User: The target is the bacterial CRISPR-associated endoribonuclease Cas2: MWMLVMFDLPVLEKAERKAASAFRNTLLDLGFEMSQFSVYLRFCTSQAQLDTLCKSVEQCLPEGGKVHVLQFTDKQYERTITYQGKSRQPSKKAPDQFDLF

The starting nanobody, numbered sequentially along its chain, is: EVQLVESGGGVVQPGRSLRLSCAASGFKLGYYFMHWVRQAPGKGLEWIGNINFRGTKNYNPSLKSLVTISRDDSTNTLYLQMNSLRAEDTAIYYCARAAYYYGENPGEGDFDSWGKGTLVTVSS

In silico complex, binder last:
């Protein structure tokens, strides 16, 4: 199963930019990878791991903005269509547990 | 741990070209705004330019015609190409990682990691 975090955070003030960057850095520390700007993706081995990560994300939320946490099955993830420019990229595959280490 | 290691500095003659490298470890270069900054002897820091996660580049207008920034994500290495070097380009050159990852604020002076620098001396 997959967890996707996407966010739109305030960044007009310096303190807001620091908070947004700290949140992003926490996602990286939790094992998320940047799929694209402000969109972070992580494979989860179980619902229990996903629930734990969701609590960790909740605990580091910035004061403002909007954060979505989406959950996908491996089958739904493998149906992802990716374009780079006008070129369609190869279909994605869910990694096994060893690919996450 | 985040590390940045600059290399490629040295003594060069005026009018020559030089390519500096910055090897990054502990993070992916493509996830951050990466900057080049220099400090001439007895002077403050001068911003050279940056490159973002999409490869978009911004340069100090006074240096734009003389420098090119590039990135190789496969080797996690940042580059600064300098052409037509002048004595005034003598400085310690640093690569730096932006504290802010947002693309809408290129060239802000807030950095959370720095390399040790590499000295470039341009002398005849």
């Amino acid at each position: 199963m997959w967890m996707l975090v996407m966010f739109d955070l305030p960044v007009l003030e310096k303190a807001e930019r620091k908070a947004a960057s700290a949140f992003r850095n926490t996602l990286l520390d939790l094992g998320f990878e940047m799929s694209q700007f402000s969109v972070y993706l992580r494979f989860c081995t179980s619902q229990a791991q996903l629930d734990t990560l969701c609590k960790s994300v909740e605990q580091c939320l910035p004061e403002g903005g909007k954060v979505h946490v989406l959950q996908f099955t491996d089958k739904q993830y493998e149906r992802t269509i990716t374009y780079q420019g006008k070129s369609r990229q190869p279909s994605k595959k869910a990694p096994d547990q060893f690919d996450l280490f | 741990e985040v590390q940045l290691v600059e290399s490629g500095g040295g003594v060069v003659q005026p009018g020559r070209s030089l390519r500096l490298s910055c090897a990054a470890s502990g993070f992916k270069l493509g996830y951050y705004f990466m900057h080049w900054v220099r400090q001439a002897p007895g002077k403050g820091l001068e911003w050279i330019g940056n490159i973002n996660f999409r490869g978009t580049k911004n340069y100090n207008p006074s240096l734009k015609s003389l420098v090119t920034i590039s990135r190789d994500d496969s080797t996690n290495t940042l580059y600064l190409q300098m052409n037509s070097l002048r004595a005034e380009d003598t400085a310690i050159y640093y690569c730096a990682r932006a504290a802010y990852y947002y693309g809408e604020n290129p060239g802000e002076g807030d950095f959370d990691s720095w390399g040790k620098g590499t000295l470039v001396t341009v002398s005849s």

Advisor: All structures and binding outcomes here are computed, not measured.

User: Step 1 changes the binder's glycine 30 to lysine, tyrosine 100 to phenylalanine and tyrosine 102 to arginine. The glycine grazes target Met34, while the tyrosines cover target Lys14, Arg17, Lys18, Val11 and Phe37. Does this reduce affinity?

Advisor: Yes, predicted affinity drops, so the starting design stays. No reliable pose emerges, but added positive charge may suit this basic patch poorly.

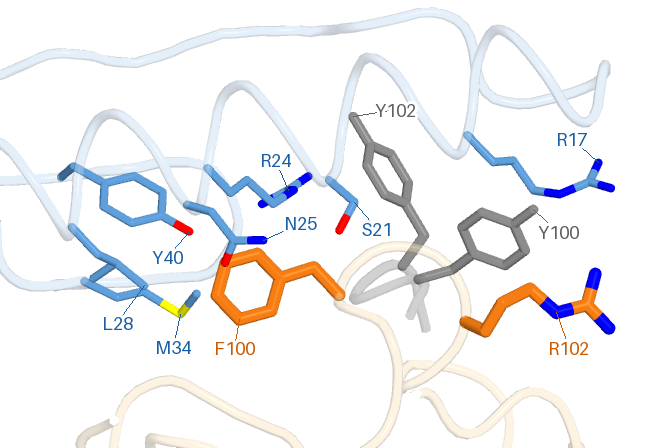
Binder edits tyrosine 100 to phenylalanine and tyrosine 102 to arginine (old gray, new orange), with target Arg17, Ser21 and Arg24 (blue). Dashes in these pictures mark polar contacts in a single prediction; the text goes by what most predictions agree on, which may be fewer bonds.

User: Step 2 changes alanine 99 to valine, tyrosine 101 to phenylalanine, tyrosine 102 to valine and aspartate 110 to serine. Their target contacts include Ser21, Arg24, Phe37 and a salt bridge to Lys14. Any binding benefit?

Advisor: None, it's a predicted liability. The new contacts are uncertain, though serine cannot keep that salt bridge.

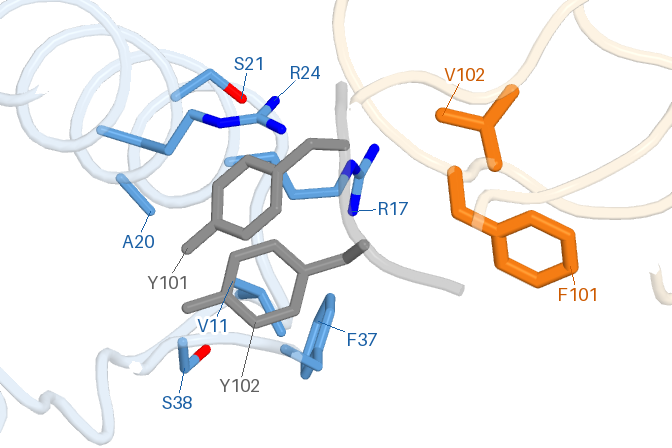
New binder Phe101 and Val102, overlaid on the earlier pose, with target Val11, Arg24 and Phe37.

User: Step 3 changes tyrosine 31 to lysine, alanine 99 to lysine and glycine 103 to serine. The tyrosine contacts target Arg24, Leu28 and Met34. Should I worry about binding?

Advisor: Yes, it is predicted to worsen. The placement is unclear, but lysine may be a poor substitute for a ring against nonpolar side chains.

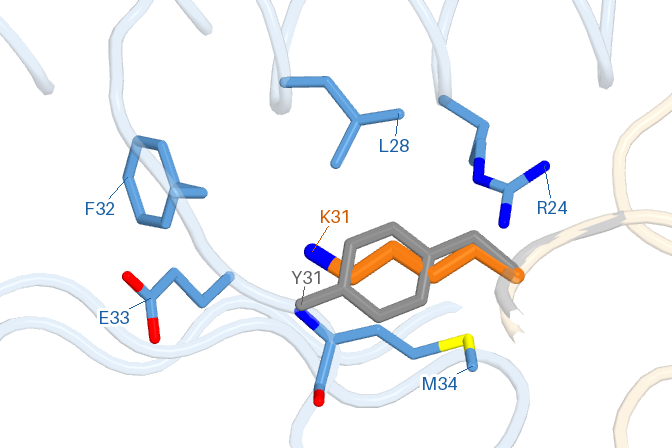
Binder tyrosine 31 to lysine, overlaid on the earlier pose, with target Leu28 and Met34.

User: Step 4 changes tyrosine 32 to arginine, asparagine 52 to aspartate, alanine 99 to isoleucine and tyrosine 102 to aspartate. Binder Tyr32 and Ala99 only brush the target helix, while Tyr102 meets target Val11 and Phe37. Would this variant bind less well?

Advisor: No, it is predicted to bind better and becomes the best design so far. The pose shifts. Binder Arg32 forms a salt bridge with target Asp29, hydrogen-bonds to Asn25 and rests against Leu28. Binder Ile99 makes backbone hydrogen bonds with target Ser21 and Asn25, and binder Asp102 pairs with target Arg17. The binder's Asp52 has no steady contact, and its Tyr101 loses some packing. Better charge matching probably helps, though no edit is isolated.

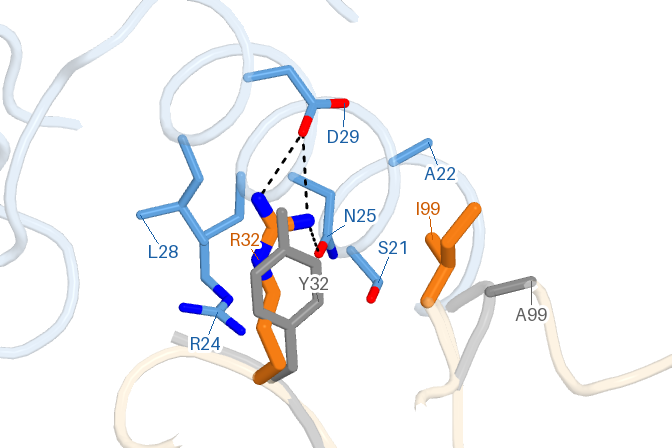
New binder Arg32 and Ile99, with the old binder overlaid on the new pose, beside target Ser21, Asn25 and Asp29.

User: From that design, step 5 changes lysine 28 to glycine, tyrosine 31 to glutamine, arginine 32 to tyrosine and arginine 54 to glutamate. Their target partners include Glu33, Met34, Asp29 and Phe37, respectively. Does affinity fall?

Advisor: Yes, sharply, in the prediction. The pose is unresolved, but removing the positive partners of target Glu33 and Asp29 is a plausible cause.

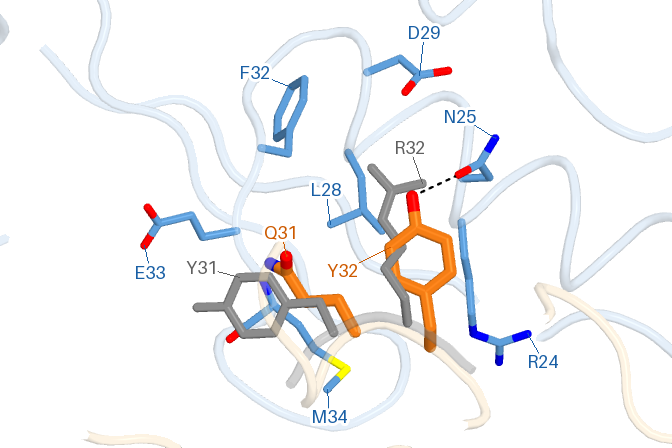
New binder Gln31 and Tyr32, with target Leu28, Asp29 and Met34.

User: Step 6 changes glycine 30 to serine, arginine 54 to tyrosine, isoleucine 99 to leucine and tyrosine 100 to valine. The last three touch target Phe37, Asn25 and Lys18, among others. Any benefit?

Advisor: None, predicted binding is far worse. There is no dependable structure, though valine may be too short to replace the ring.

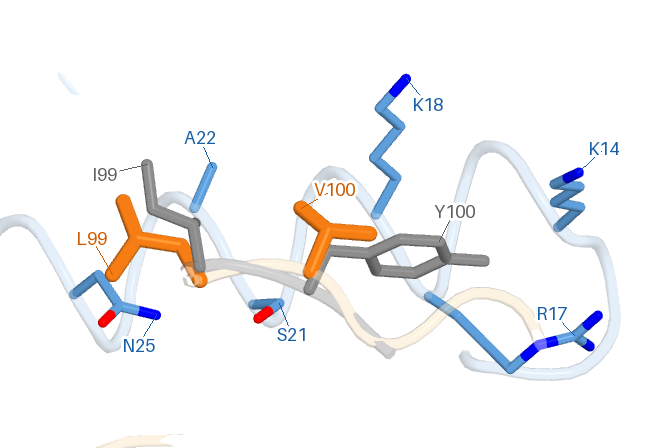
New binder Leu99 and Val100, overlaid on the earlier pose, with target Arg17, Lys18 and Asn25.

User: Step 7 changes arginine 32 to glutamate, phenylalanine 33 to serine, isoleucine 99 to threonine and aspartate 102 to threonine. These line the target helix from Arg17 to Asp29. Might this wreck binding?

Advisor: Yes, it is predicted to worsen greatly. The geometry is uncertain, but the glutamate could repel target Asp29.

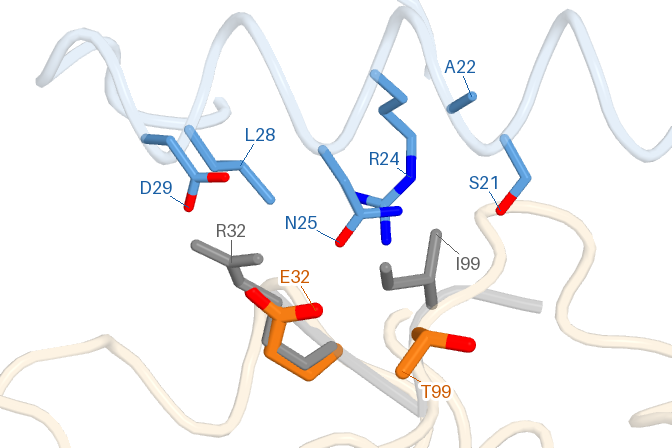
New binder Glu32 and Thr99, overlaid on the earlier pose, with target Asn25 and Asp29.

User: Step 8 changes tyrosine 31 to lysine, isoleucine 99 to glutamine and tyrosine 100 to aspartate. Their target contacts include Met34, Asn25 and Lys18, respectively. Would it bind less well than the best design so far?

Advisor: Yes, much less well by computation. No clear pose results, and losing both aromatic rings may cost packing.

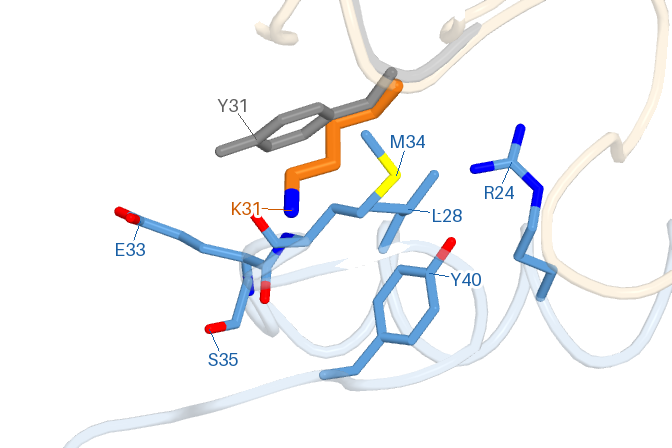
Binder tyrosine 31 to lysine, overlaid on the earlier pose, with target Leu28, Glu33 and Met34.

User: Step 9 changes phenylalanine 33 to aspartate, glycine 103 to proline and glutamate 108 to aspartate. The phenylalanine skims target Ser21 and Arg24, and the others have no steady contact. Does this reduce affinity?

Advisor: No, it raises predicted affinity, and all three edits carry forward. Binder Asp33 and Asp108 form salt bridges with target Arg24 and Lys14, which probably contribute. The proline has no steady contact but may stiffen CDR3.

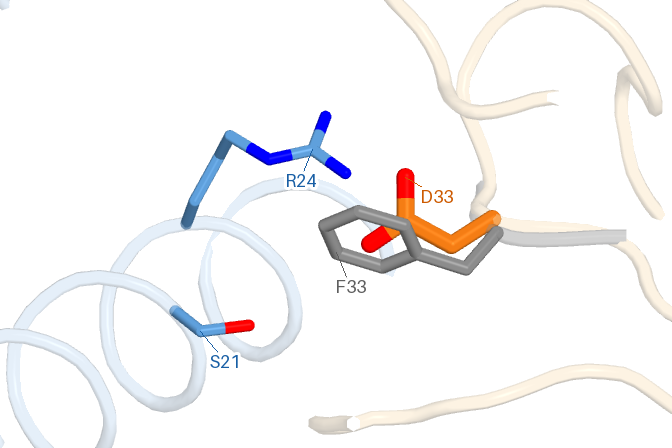
Binder phenylalanine 33 to aspartate, with target Ser21 and Arg24.

User: Step 10 changes glycine 107 to serine, glycine 109 to isoleucine and phenylalanine 111 to tyrosine, all CDR3 positions without lasting target contact. Any benefit?

Advisor: Yes, a predicted benefit, making this the best design so far. Binder Ile99 picks up packing against target Asn25, as also seen in step 4. The new residues still lack steady partners, so contacts explain little. Replacing glycines may restrain the loop.

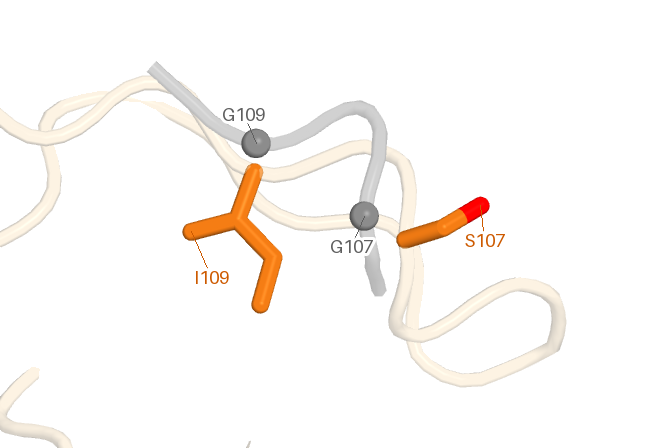
Binder glycine 107 to serine and glycine 109 to isoleucine, with no target residue near enough to draw.

User: Step 11 changes arginine 32 to tyrosine, lysine 57 to threonine and isoleucine 99 to phenylalanine. The arginine holds target Asn25, Leu28 and Asp29, and the isoleucine holds Ser21 and Asn25. Should I worry?

Advisor: Yes, predicted binding is far weaker. Binder Tyr32 keeps only target Leu28, and binder Phe99 loses the hydrogen bond to target Ser21. These polar losses seem to outweigh a regained salt bridge from binder Asp102 to target Arg17.

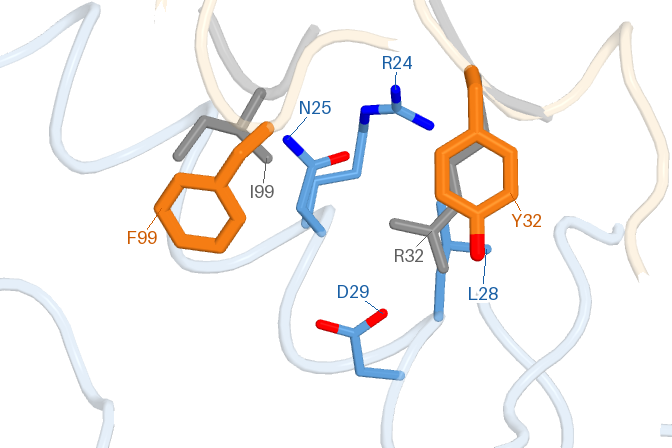
New binder Tyr32 and Phe99, with target Asn25, Leu28 and Asp29.

User: Step 12 changes arginine 32 to phenylalanine, arginine 54 to aspartate and isoleucine 99 to leucine, at contacts with target Asp29, Phe37 and Asn25. Would it bind less well?

Advisor: Yes, it is expected to bind far less well. Its placement is doubtful, but phenylalanine cannot supply arginine's salt bridge.

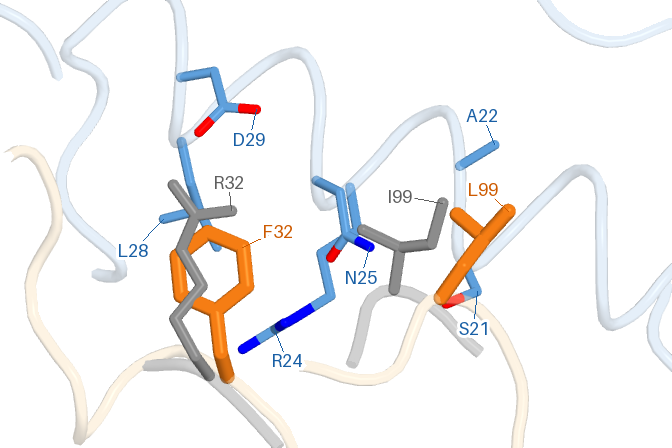
New binder Phe32 and Leu99, with target Ser21, Asn25 and Asp29.

User: Step 13 changes tyrosine 31 to arginine, arginine 32 to leucine, phenylalanine 53 to tyrosine and arginine 54 to tyrosine. Together they cover target Leu28, Asp29, Met34 and Phe37. Does affinity drop?

Advisor: Yes, computed affinity drops steeply. Without a trustworthy pose, disturbed nonpolar packing and a lost charge pair are only likely explanations.

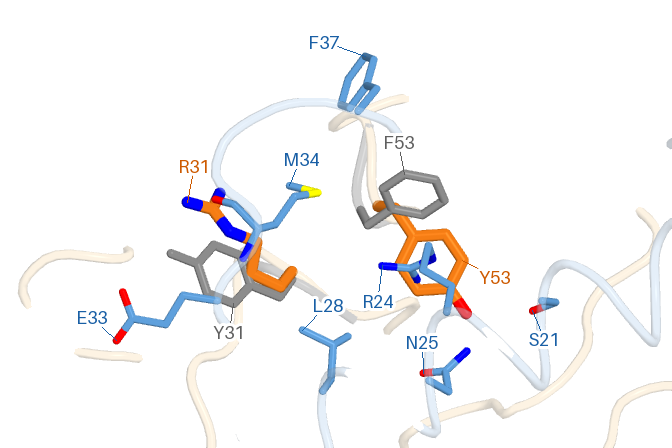
New binder Arg31 and Tyr53, overlaid on the earlier pose, with target Leu28, Met34 and Phe37.

User: Step 14 changes tyrosine 31 to tryptophan, arginine 32 to tyrosine and isoleucine 99 to leucine, at contacts with target Met34, Asp29 and Asn25. Any benefit?

Advisor: None, it's a large predicted liability. Tryptophan preserves the old ring's contacts, but binder Tyr32 loses target Asn25 and Asp29. Salt bridges from binder Asp33 and Asp110 to target Arg24 and Lys18 also disappear. Those losses probably dominate, although binder Asp102 regains target Arg17.

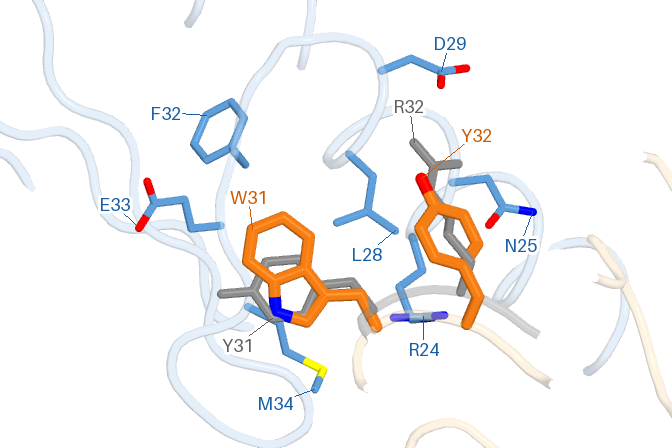
New binder Trp31 and Tyr32, with target Leu28, Asp29 and Met34.

User: Step 15 changes arginine 32 to phenylalanine, isoleucine 99 to leucine and aspartate 110 to glutamate. Their target partners include Asp29, Asn25 and Lys18. Is binding at risk?

Advisor: Yes, it is predicted to suffer badly, with no settled pose. Two edits are conservative, which casts suspicion on losing the arginine without proving it.

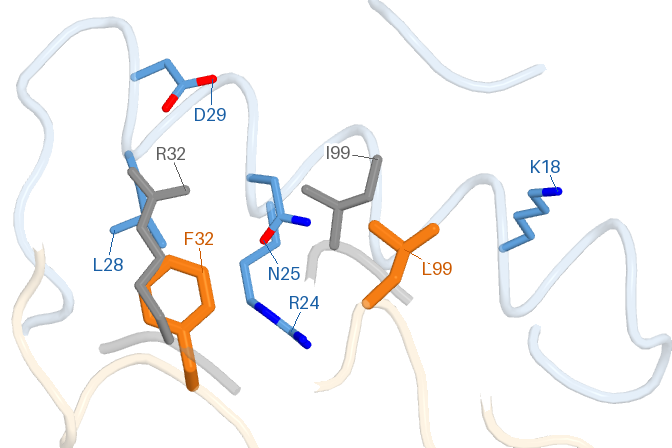
New binder Phe32 and Leu99, with target Lys18, Asn25 and Asp29.

User: Step 16 repeats those three edits and adds tyrosine 31 to tryptophan, beside target Leu28 and Met34. Would it bind less well than the best design so far?

Advisor: Yes, far less well, as modelled. The contacts are again uncertain, and the larger ring offers no apparent rescue.

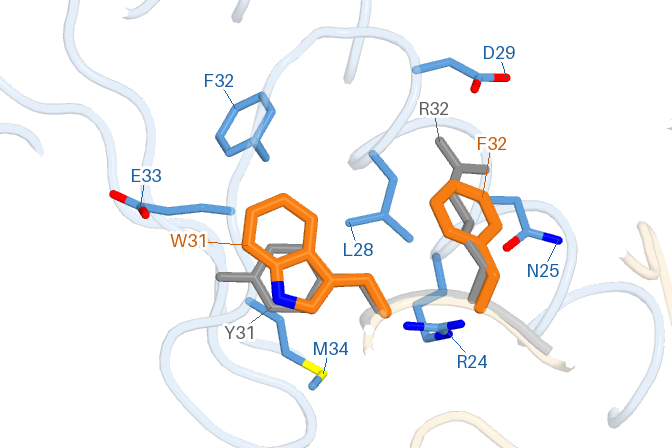
New binder Trp31 and Phe32, with target Leu28, Asp29 and Met34.

User: Step 17 changes phenylalanine 53 to tryptophan, arginine 97 to alanine, tyrosine 100 to phenylalanine and aspartate 108 to threonine. The rings meet target Met34 and Arg17, and the charged residues pair with target Asp29 and Lys14. Does this lower affinity?

Advisor: Yes, predicted affinity is much lower. The arrangement is unclear, but neither salt bridge can survive these edits, which may explain it.

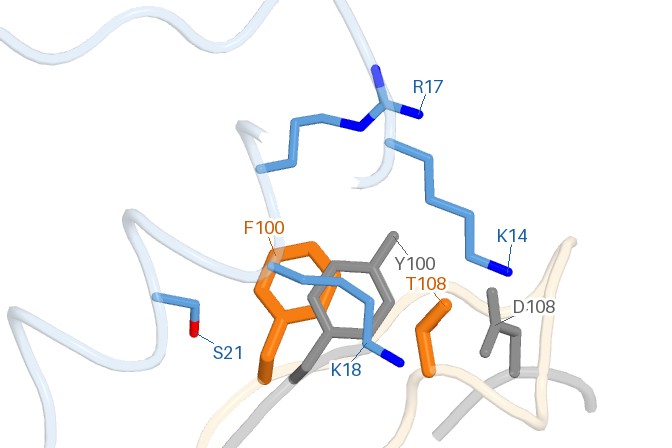
New binder Phe100 and Thr108, overlaid on the earlier pose, with target Lys14, Arg17 and Lys18.

User: Step 18 changes arginine 32 to tryptophan, alanine 98 to serine, isoleucine 99 to valine and tyrosine 100 to valine. These follow the target helix from Lys14 to Asp29. Any benefit?

Advisor: None, predicted binding is far poorer. No firm pose shows why, though lost charge pairing and reduced packing could both contribute.

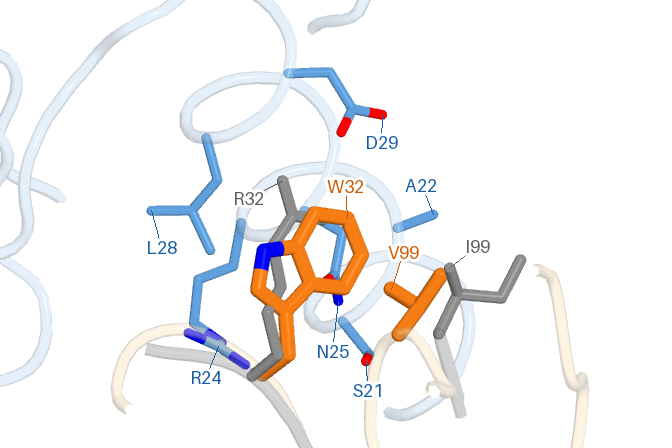
New binder Trp32 and Val99, overlaid on the earlier pose, with target Ser21, Asn25 and Asp29.

User: Which design is best overall, and what does this target want?

Advisor: The step 10 design, which also carries the edits of steps 4 and 9, has a confidently modelled interface and is predicted to bind far better than the start: EVQLVESGGGVVQPGRSLRLSCAASGFKLGYRDMHWVRQAPGKGLEWIGNIDFRGTKNYNPSLKSLVTISRDDSTNTLYLQMNSLRAEDTAIYYCARAIYYDPENPSDIDYDSWGKGTLVTVSS

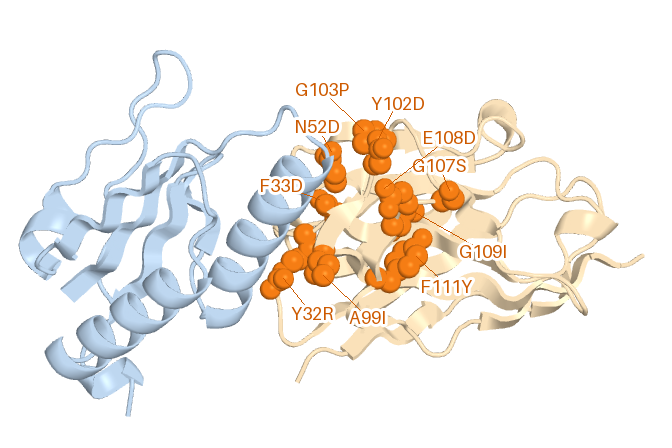
The final complex, with the target pale blue, the binder pale orange and side chains that differ from the start as orange spheres.

The predictions favor matching charges along the target helix. Binder Arg32 and Arg97 meet target Asp29, while binder Asp33, Asp108 and Asp110 meet target Arg24, Lys14 and Lys18, respectively.

They also favor aromatic packing, with binder Tyr31 and Phe53 over the target's nonpolar Leu28, Met34 and Phe37, and binder Tyr100 along the long side chains of target Lys14, Arg17 and Lys18. Binder Arg54 leans on target Phe37, and the binder's branched, nonpolar Ile99 sits at backbone hydrogen bonds with target Ser21 and Asn25.

The predictions disfavor variants that replace binder Arg32 or Ile99, strip the rings from binder positions 31 and 100, or add positive charge near the target's basic patch. Because every step combines edits, the support is stronger for this overall pattern than for any single residue.